The target, a bacterial glyoxalase: MNTLLGIDHVAITVADLEATWAFYDRLFGTRILRNYAPGGTPAVRVFILGGGTARLSVHQAGNGVDLVAHRPTPGSADICFRWGGTIAAAVAHLAHHGVVVVDGPSPRETADGLPAQSVYFHDPDRNLIELMAAD

The starting design, an 80-residue minibinder: SKRNFSPEELEEARRYSAAFLVVVKSGNKKYIEEFAKIIAKKFGNESDSFFEGYRAIVEEFYKTGDEKAFLEKMVDLIQQ

Folding the sequences together gives this model.
């Protein structure tokens, strides 16, 4: 079928690639698919978050890569991840890791129209990260 | 009587209490009960007195809006 199947991955540019990866790795666990570090300097890291297929391509700000967004700006991302547990479990998970909930729980709908709840927090660059639970 | 919580355990109790307040402010009874069970299991007190205690603390918060009292009472309850 000649159509879009979904989002395969999202690219973001961050102030400190190692700090960003460590944050997500501590919070959700990661599986690194690619670690591009010309001359030993980290430039791009591609990883899958958690137990699903959520994939980020994380660029170090100023890494010199030409094929990028027009204004690749640390802190400009607003990303929703689907959480596999309940929203209460999501809040407890964030509390366990010392991550502050900045908004929610709030009623939402999933992309396929199911009732959901979301909570929000900030990553190291203050990108807005949403966990959406479809109880 | 309080159990012997380390400074680290006390800080964790404060974090969970603050997170519980976020859930309590949602007003969703299902989420409040679920989170309270998570606290009970995490801190090792699944007694009737714990469950009766948190419900009283939540009810008082809905009447007064006093967040400081909520946090202090929840931390005290968790330590029991």
């Amino acid at each position: 079928m000649n159509t879009l199947l979904g989002i395969d991955h999202v690219a973001i540019t961050v102030a400190d690639l190692e700090a960003t990866w460590a944050f997500y790795d501590r919070l959700f666990g990661t599986r690194i698919l690619r670690n591009y570090a010309p001359g030993g300097t980290p430039a791009v890291r591609v990883f899958i978050l958690g137990g699903g297929t959520a994939r980020l391509s994380v660029h170090q700000a100023g890494n010199g890569v030409d094929l990028v967004a027009h204004r690749p700006t640390p802190g400009s991302a607003d990303i929703c991840f689907r959480w596999g547990g309940t929203i209460a479990a999501a809040v407890a998970h964030l509390a366990h890791h010392g991550v502050v909930v900045v908004d929610g729980p709030s009623p939402r709908e999933t992309a396929d129209g199911l009732p959901a709840q979301s909570v929000y927090f900030h990553d190291p660059d203050r990108n807005l990260i949403e966990l959406m639970a479809a109880d | 009587s309080k159990r012997n919580f380390s400074p680290e355990e006390l800080e964790e109790a404060r974090r969970y209490s603050a997170a519980f307040l976020v859930v309590v402010k949602s007003g969703n009874k299902k989420y409040i009960e679920e989170f309270a069970k998570i606290i009970a299991k995490k801190f090792g007190n699944e007694s009737d007195s714990f469950f009766e205690g948190y419900r009283a603390i939540v009810e008082e918060f809905y009447k007064t809006g006093d967040e400081k009292a909520f946090l202090e009472k929840m931390v005290d309850l968790i330590q029991q």

The site centers on a target helix running from Ile87 to His97, along with neighboring loops and Gln117 on a strand. The binder meets it with two helices: the first carries Arg15, Tyr16 and Val23, the second Tyr31, Glu34, Phe35 and Ile38. Here, residues numbered above 80 are always the target's, and the rest are the binder's. All structures, and every verdict on binding, are computed rather than measured. Each mutant is built on and compared with the baseline, the best design so far.

Problem: What do E12D, Y16I and V22S do together? Glu12 grazes the target's His96, Tyr16 rests on Ala95 and His96, and Val22 skims Val101, Gly104 and Pro105.

Solution: Predicted binding is about the same, and the baseline stays. Asp12 has no lasting contact, Ile16 only brushes Ala95, and Ser22 skims the same loop residues. A new hydrogen bond from Tyr31 to Asp135 may offset the lost packing.

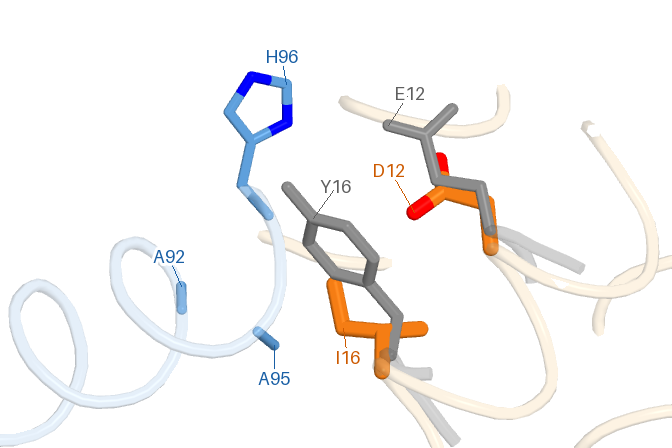
Y16I and E12D beside Ala92, Ala95 and His96, with old side chains gray, new ones orange and target residues blue. Here and below, any dashes link polar atoms that lie close in one sampled model; the text follows the consensus of the predictions, so the two can differ.

Problem: Ala19, in the first helix, lightly touches Val91 and Ala95. How does A19G fare?

Solution: It is a large predicted gain and becomes the baseline. Gly19 makes equally faint contact, but Val22 now packs against Val91, while Arg15 and Tyr16 let go of Ala95. Removing the methyl may let the helix settle differently.

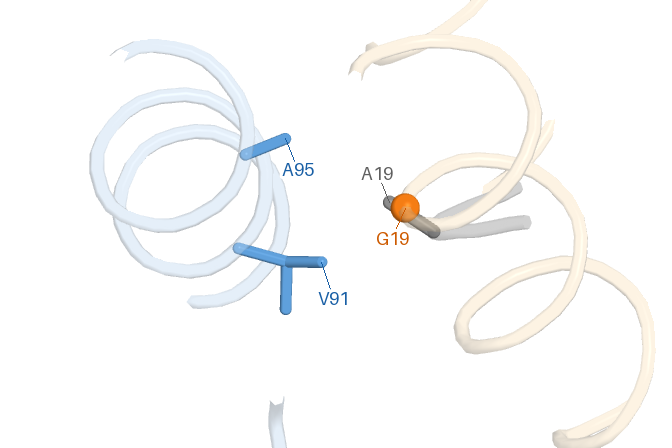
A19G with the target's Val91 and Ala95.

Problem: Arg15 hydrogen-bonds to the His96 backbone and leans on Gly98. What follows from R15Y?

Solution: The mutation is expected to hurt and is dropped. Tyr15 lies against Ala95 and Gly98, which probably cannot repay the missing hydrogen bond and the loss of Val22's contact with Val91.

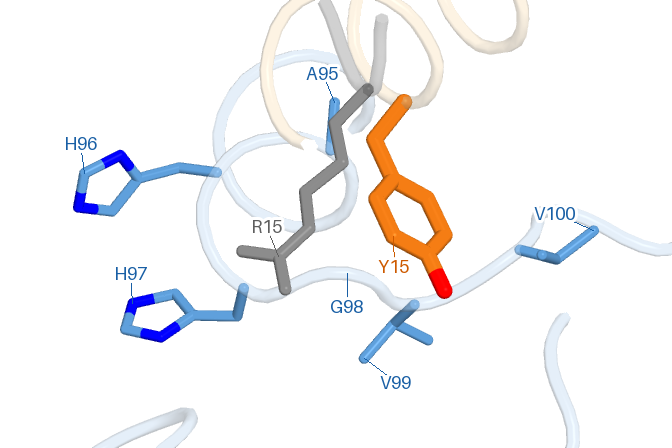
R15Y near the target's Ala95, His96 and Gly98.

Problem: Val23 sits against Val91. Does V23I make a difference?

Solution: It is predicted to stabilize the complex and is kept. Ile23 has the same partner, so the contacts offer no clear explanation, though an extra carbon may fill this hydrophobic spot more fully.

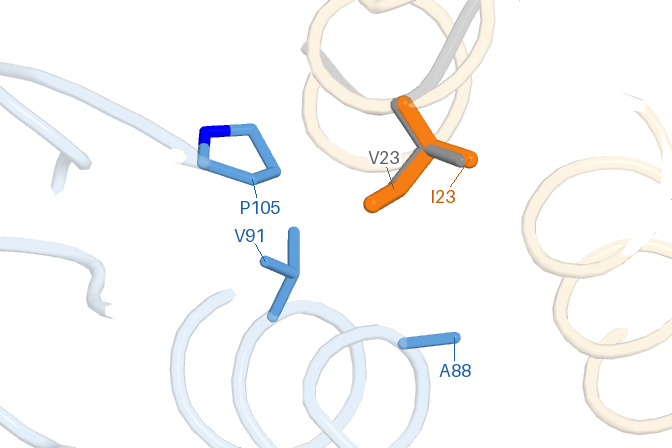
V23I among the target's Ala88, Val91 and Pro105.

Problem: On the second helix, Tyr31 packs against Ile87 and Gln117, while Lys42 hardly reaches His96. What about Y31W with K42E?

Solution: The mutant is superior by the score, and both mutations carry forward. Trp31 retains both partners and adds Pro105, which Ser26 releases; Glu42 stays peripheral. The broader ring could be responsible, but so could the charge reversal.

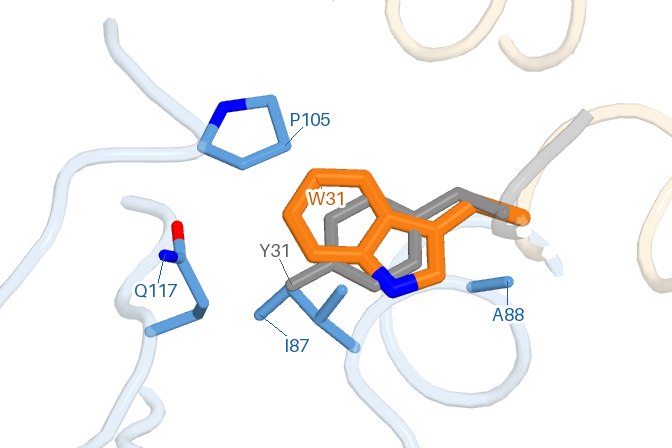
Y31W with the target's Ile87, Pro105 and Gln117.

Problem: How do R14K, R15N and W31T fare together? Arg14 has no steady partner, Arg15 touches Gly98, and Trp31 covers Ile87, Pro105 and Gln117.

Solution: They bring a predicted loss and are discarded. Lys14 remains off the interface, Asn15 shifts to Ala95, and Thr31 meets only Ala88. Despite added packing elsewhere, Tyr16 loses a hydrogen bond to His96 and Val22 leaves Val91. No single mutation can be blamed.

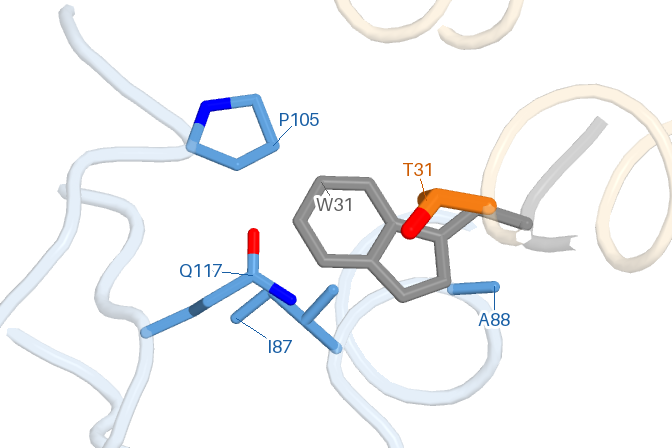
W31T beside the target's Ile87, Ala88, Pro105 and Gln117.

Problem: In the baseline, Val22 nestles against Val91 and Val101. What does V22N do?

Solution: It is predicted to destabilize the complex severely, so valine stays. Asn22 only grazes Val101, Gly104 and Pro105, and Trp31 slips off Pro105. A polar amide is presumably a poor partner for the target's valines.

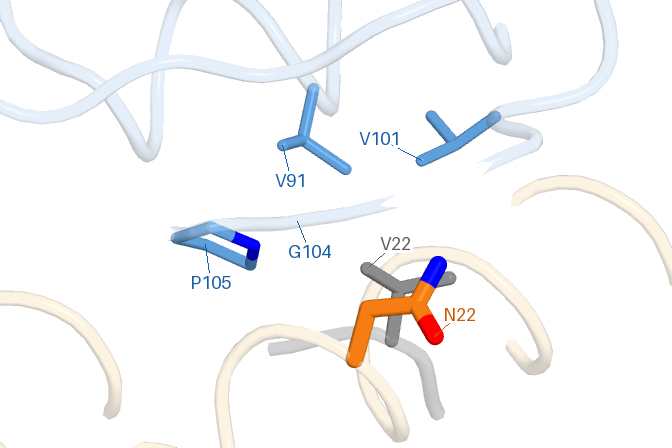
V22N with the target's Val91, Val101, Gly104 and Pro105.

Problem: Glu12 and Tyr16 both hydrogen-bond to His96, and Phe35 rests on Val91 and Ala92. What comes of E12L, Y16F and F35Y?

Solution: The mutant is roughly level by the score and is not adopted. Leu12 packs against His96, Phe16 against Ala92 and His96, and Tyr35 adds Ala88. The extra nonpolar contact may balance the lost hydrogen bonds.

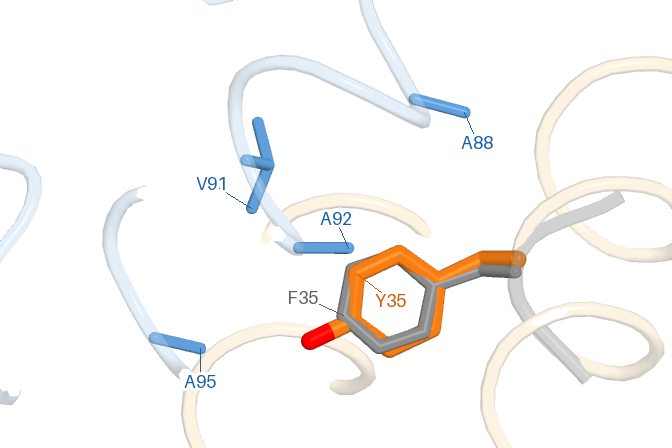
F35Y beside the target's Ala88, Val91 and Ala92.

Problem: V22Q puts a longer amide where valine meets Val91 and Val101. How does it compare?

Solution: It is a large predicted loss, leaving the baseline unchanged. Gln22 loses Val91 and merely brushes the loop, suggesting that added reach cannot replace hydrophobic fit.

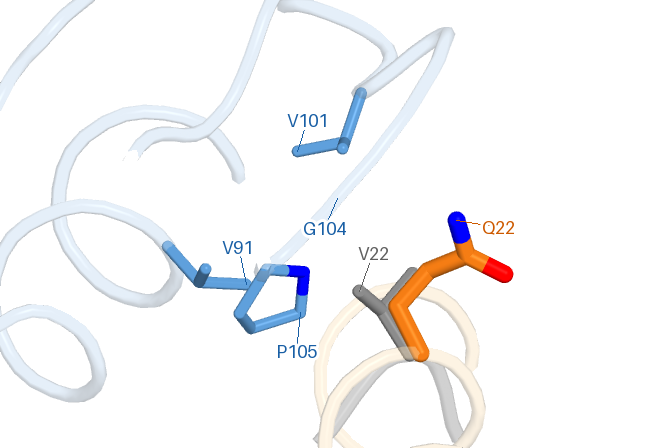
V22Q near the target's Val91, Val101, Gly104 and Pro105.

Problem: What happens with V22L, F35M and E42D? Val22 touches Val91 and Val101, Phe35 covers Val91 and Ala92, and Glu42 skims His96.

Solution: The mutant is far inferior by the score and is set aside. Leu22 holds Val101 but not Val91, Met35 keeps phenylalanine's partners, Asp42 has none, and Trp31 loses Pro105. Shape may matter at position 22, although the three effects cannot be separated.

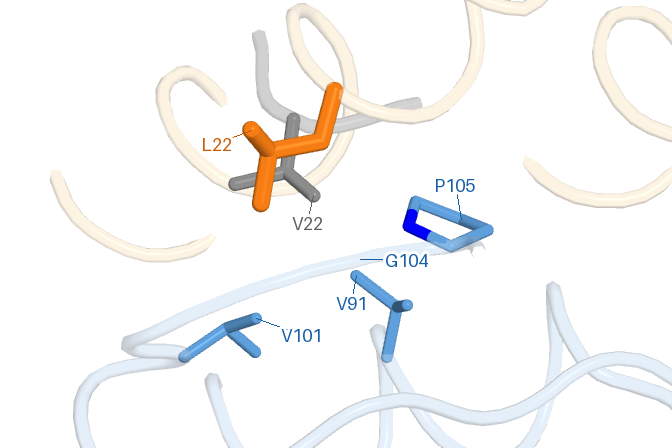
V22L with the target's Val91, Val101, Gly104 and Pro105.

Problem: V22Y offers Val91 and Val101 an aromatic ring in place of valine. What is the result?

Solution: It is expected to hurt badly and is rejected. Tyr22 hydrogen-bonds to the Val101 backbone and lies against Val101 and Asp103, but gives up Val91. The ring is probably too bulky for valine's niche.

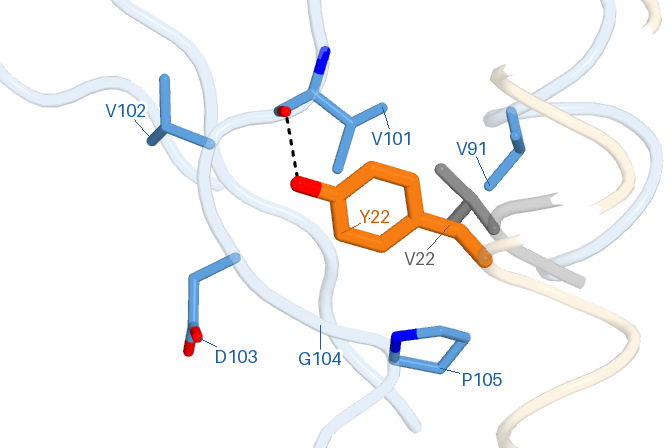
V22Y beside the target's Val91 and the stretch from Val101 to Pro105.

Problem: Arg15 leans on Gly98, Val22 on Val91 and Val101, and Glu42 faintly on His96. Where do R15K, V22R and E42Q lead?

Solution: To a steep predicted loss, so none is kept. Lys15 adds Ala95 and Gln42 remains marginal. Arg22 hydrogen-bonds to the backbone of Val101 and Gly104 but abandons Val91. That echoes the single mutations at this position, though the other changes may contribute.

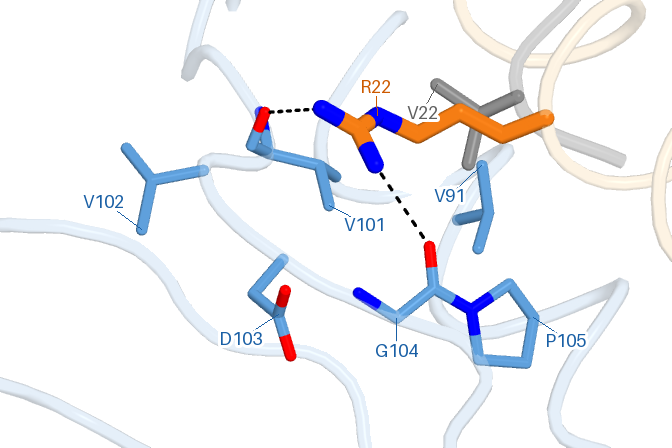
V22R with the target's Val91, Val101 and Gly104.

Problem: Tyr16 both packs against His96 and hydrogen-bonds to it. What does Y16W bring?

Solution: It is predicted to destabilize the complex, and tyrosine stays. Trp16 spreads over Ala92, Ala95 and His96, while Glu42 picks up a hydrogen bond to His96. Position 16 loses its own bond, and the larger ring may fit awkwardly.

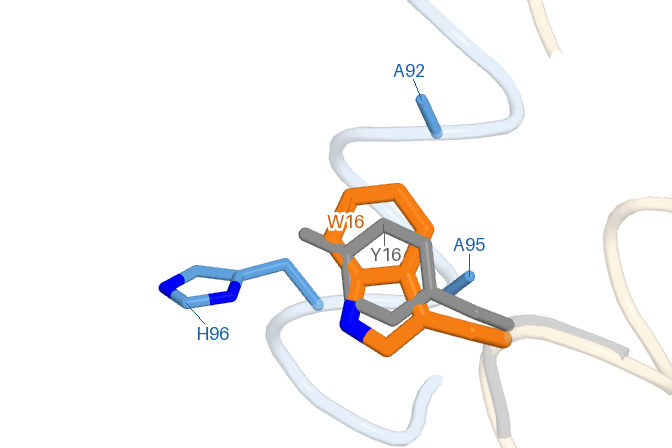
Y16W near the target's Ala92, Ala95 and His96.

Problem: Glu12 hydrogen-bonds to His96, Gly19 grazes Val91 and Ala95, and Trp31 spans Ile87, Pro105 and Gln117. How do E12L, G19A and W31D turn out?

Solution: Together they are expected to help, and all enter the baseline. Leu12 rests on His96, Ala19 makes only light contact, and Asp31 hydrogen-bonds to Gln117. Arg15 gains Ala95 and Phe35 gains Ala88, while Val22 loses Val91. Since glycine was strongly favored earlier, the other mutations may outweigh a cost at position 19, but none is tested alone.

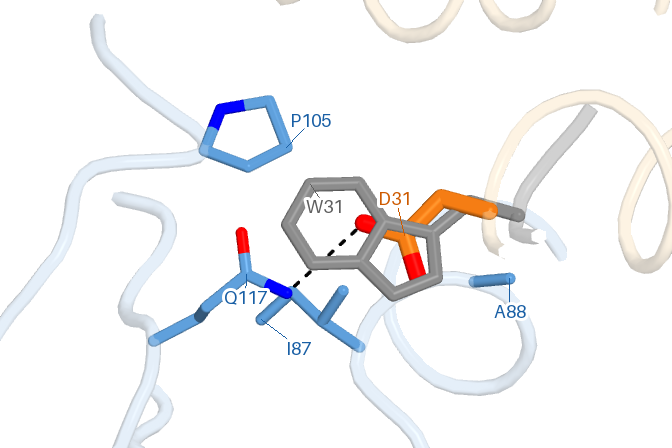
W31D with the target's Ile87, Pro105 and Gln117.

Problem: Glu34 hydrogen-bonds to Thr86 and packs against it and Ala88. What is the effect of E34D?

Solution: Predicted binding hardly moves, and glutamate remains. The shorter Asp34 only brushes both residues, while Ile38 picks up Ala89. Either the bond is worth little or the new packing compensates.

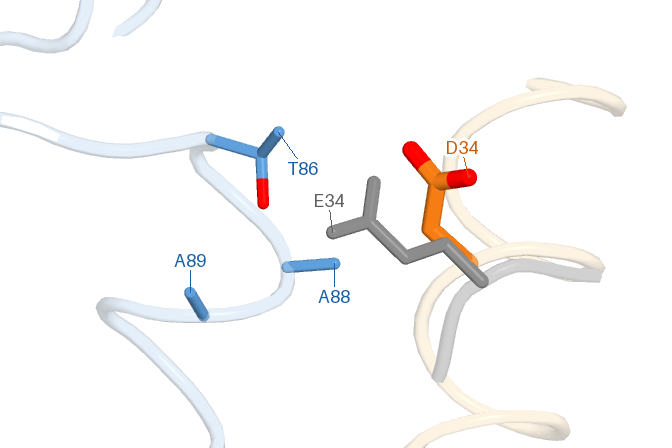
E34D beside the target's Thr86, Ala88 and Ala89.

Problem: Asp31 hydrogen-bonds to Gln117. How does D31L, similar in shape but nonpolar, compare?

Solution: It is inferior by the score, so aspartate stays. Leu31 lies against Ile87 and Pro105 but cannot make the hydrogen bond, which appears to be worth more than leucine's packing.

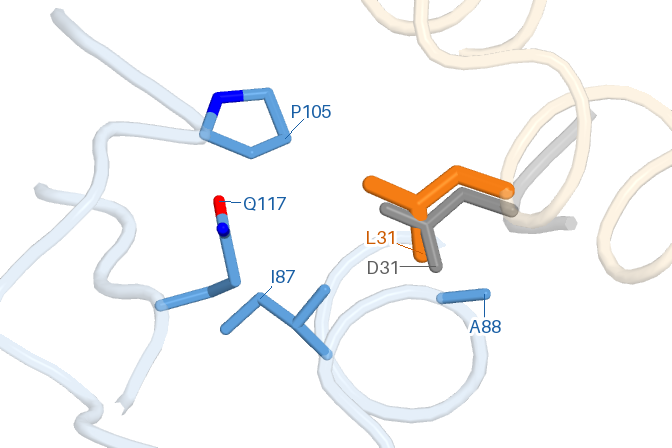
D31L near the target's Ile87, Pro105 and Gln117.

The best design carries E12L, V23I, Y31D and K42E, with position 19 back at alanine. It is a large predicted gain over the start, and its interface is modelled with confidence.

Its sequence: SKRNFSPEELELARRYSAAFLVIVKSGNKKDIEEFAKIIAKEFGNESDSFFEGYRAIVEEFYKTGDEKAFLEKMVDLIQQ

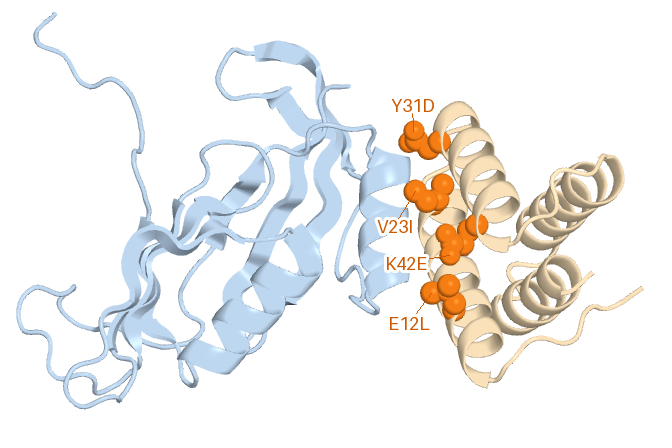
The final complex, with the target pale blue, the binder pale orange and side chains that differ from the start as orange spheres.

What does this target want? The predictions favor a hydrophobic center, with the binder's Ile23, Phe35 and Ile38 covering the target's Ala88, Val91 and Ala92, and isoleucine preferred to valine at 23. Around His96, they favor Arg15 bonding to the backbone and Tyr16 supplying both a ring and a hydrogen bond, with Leu12 packing alongside. At the other end, aspartate at 31, bonded to Gln117, is preferred to leucine, while position 34 accepts either acid. Position 19 is small throughout, and glycine wins the only isolated comparison.

The predictions argue against tyrosine at 15, tryptophan at 16 and, most strongly, larger side chains at 22, polar or aromatic alike. They favor compact valine there, even though it makes little contact in the final model; small serine is tolerated only in an early combined mutant.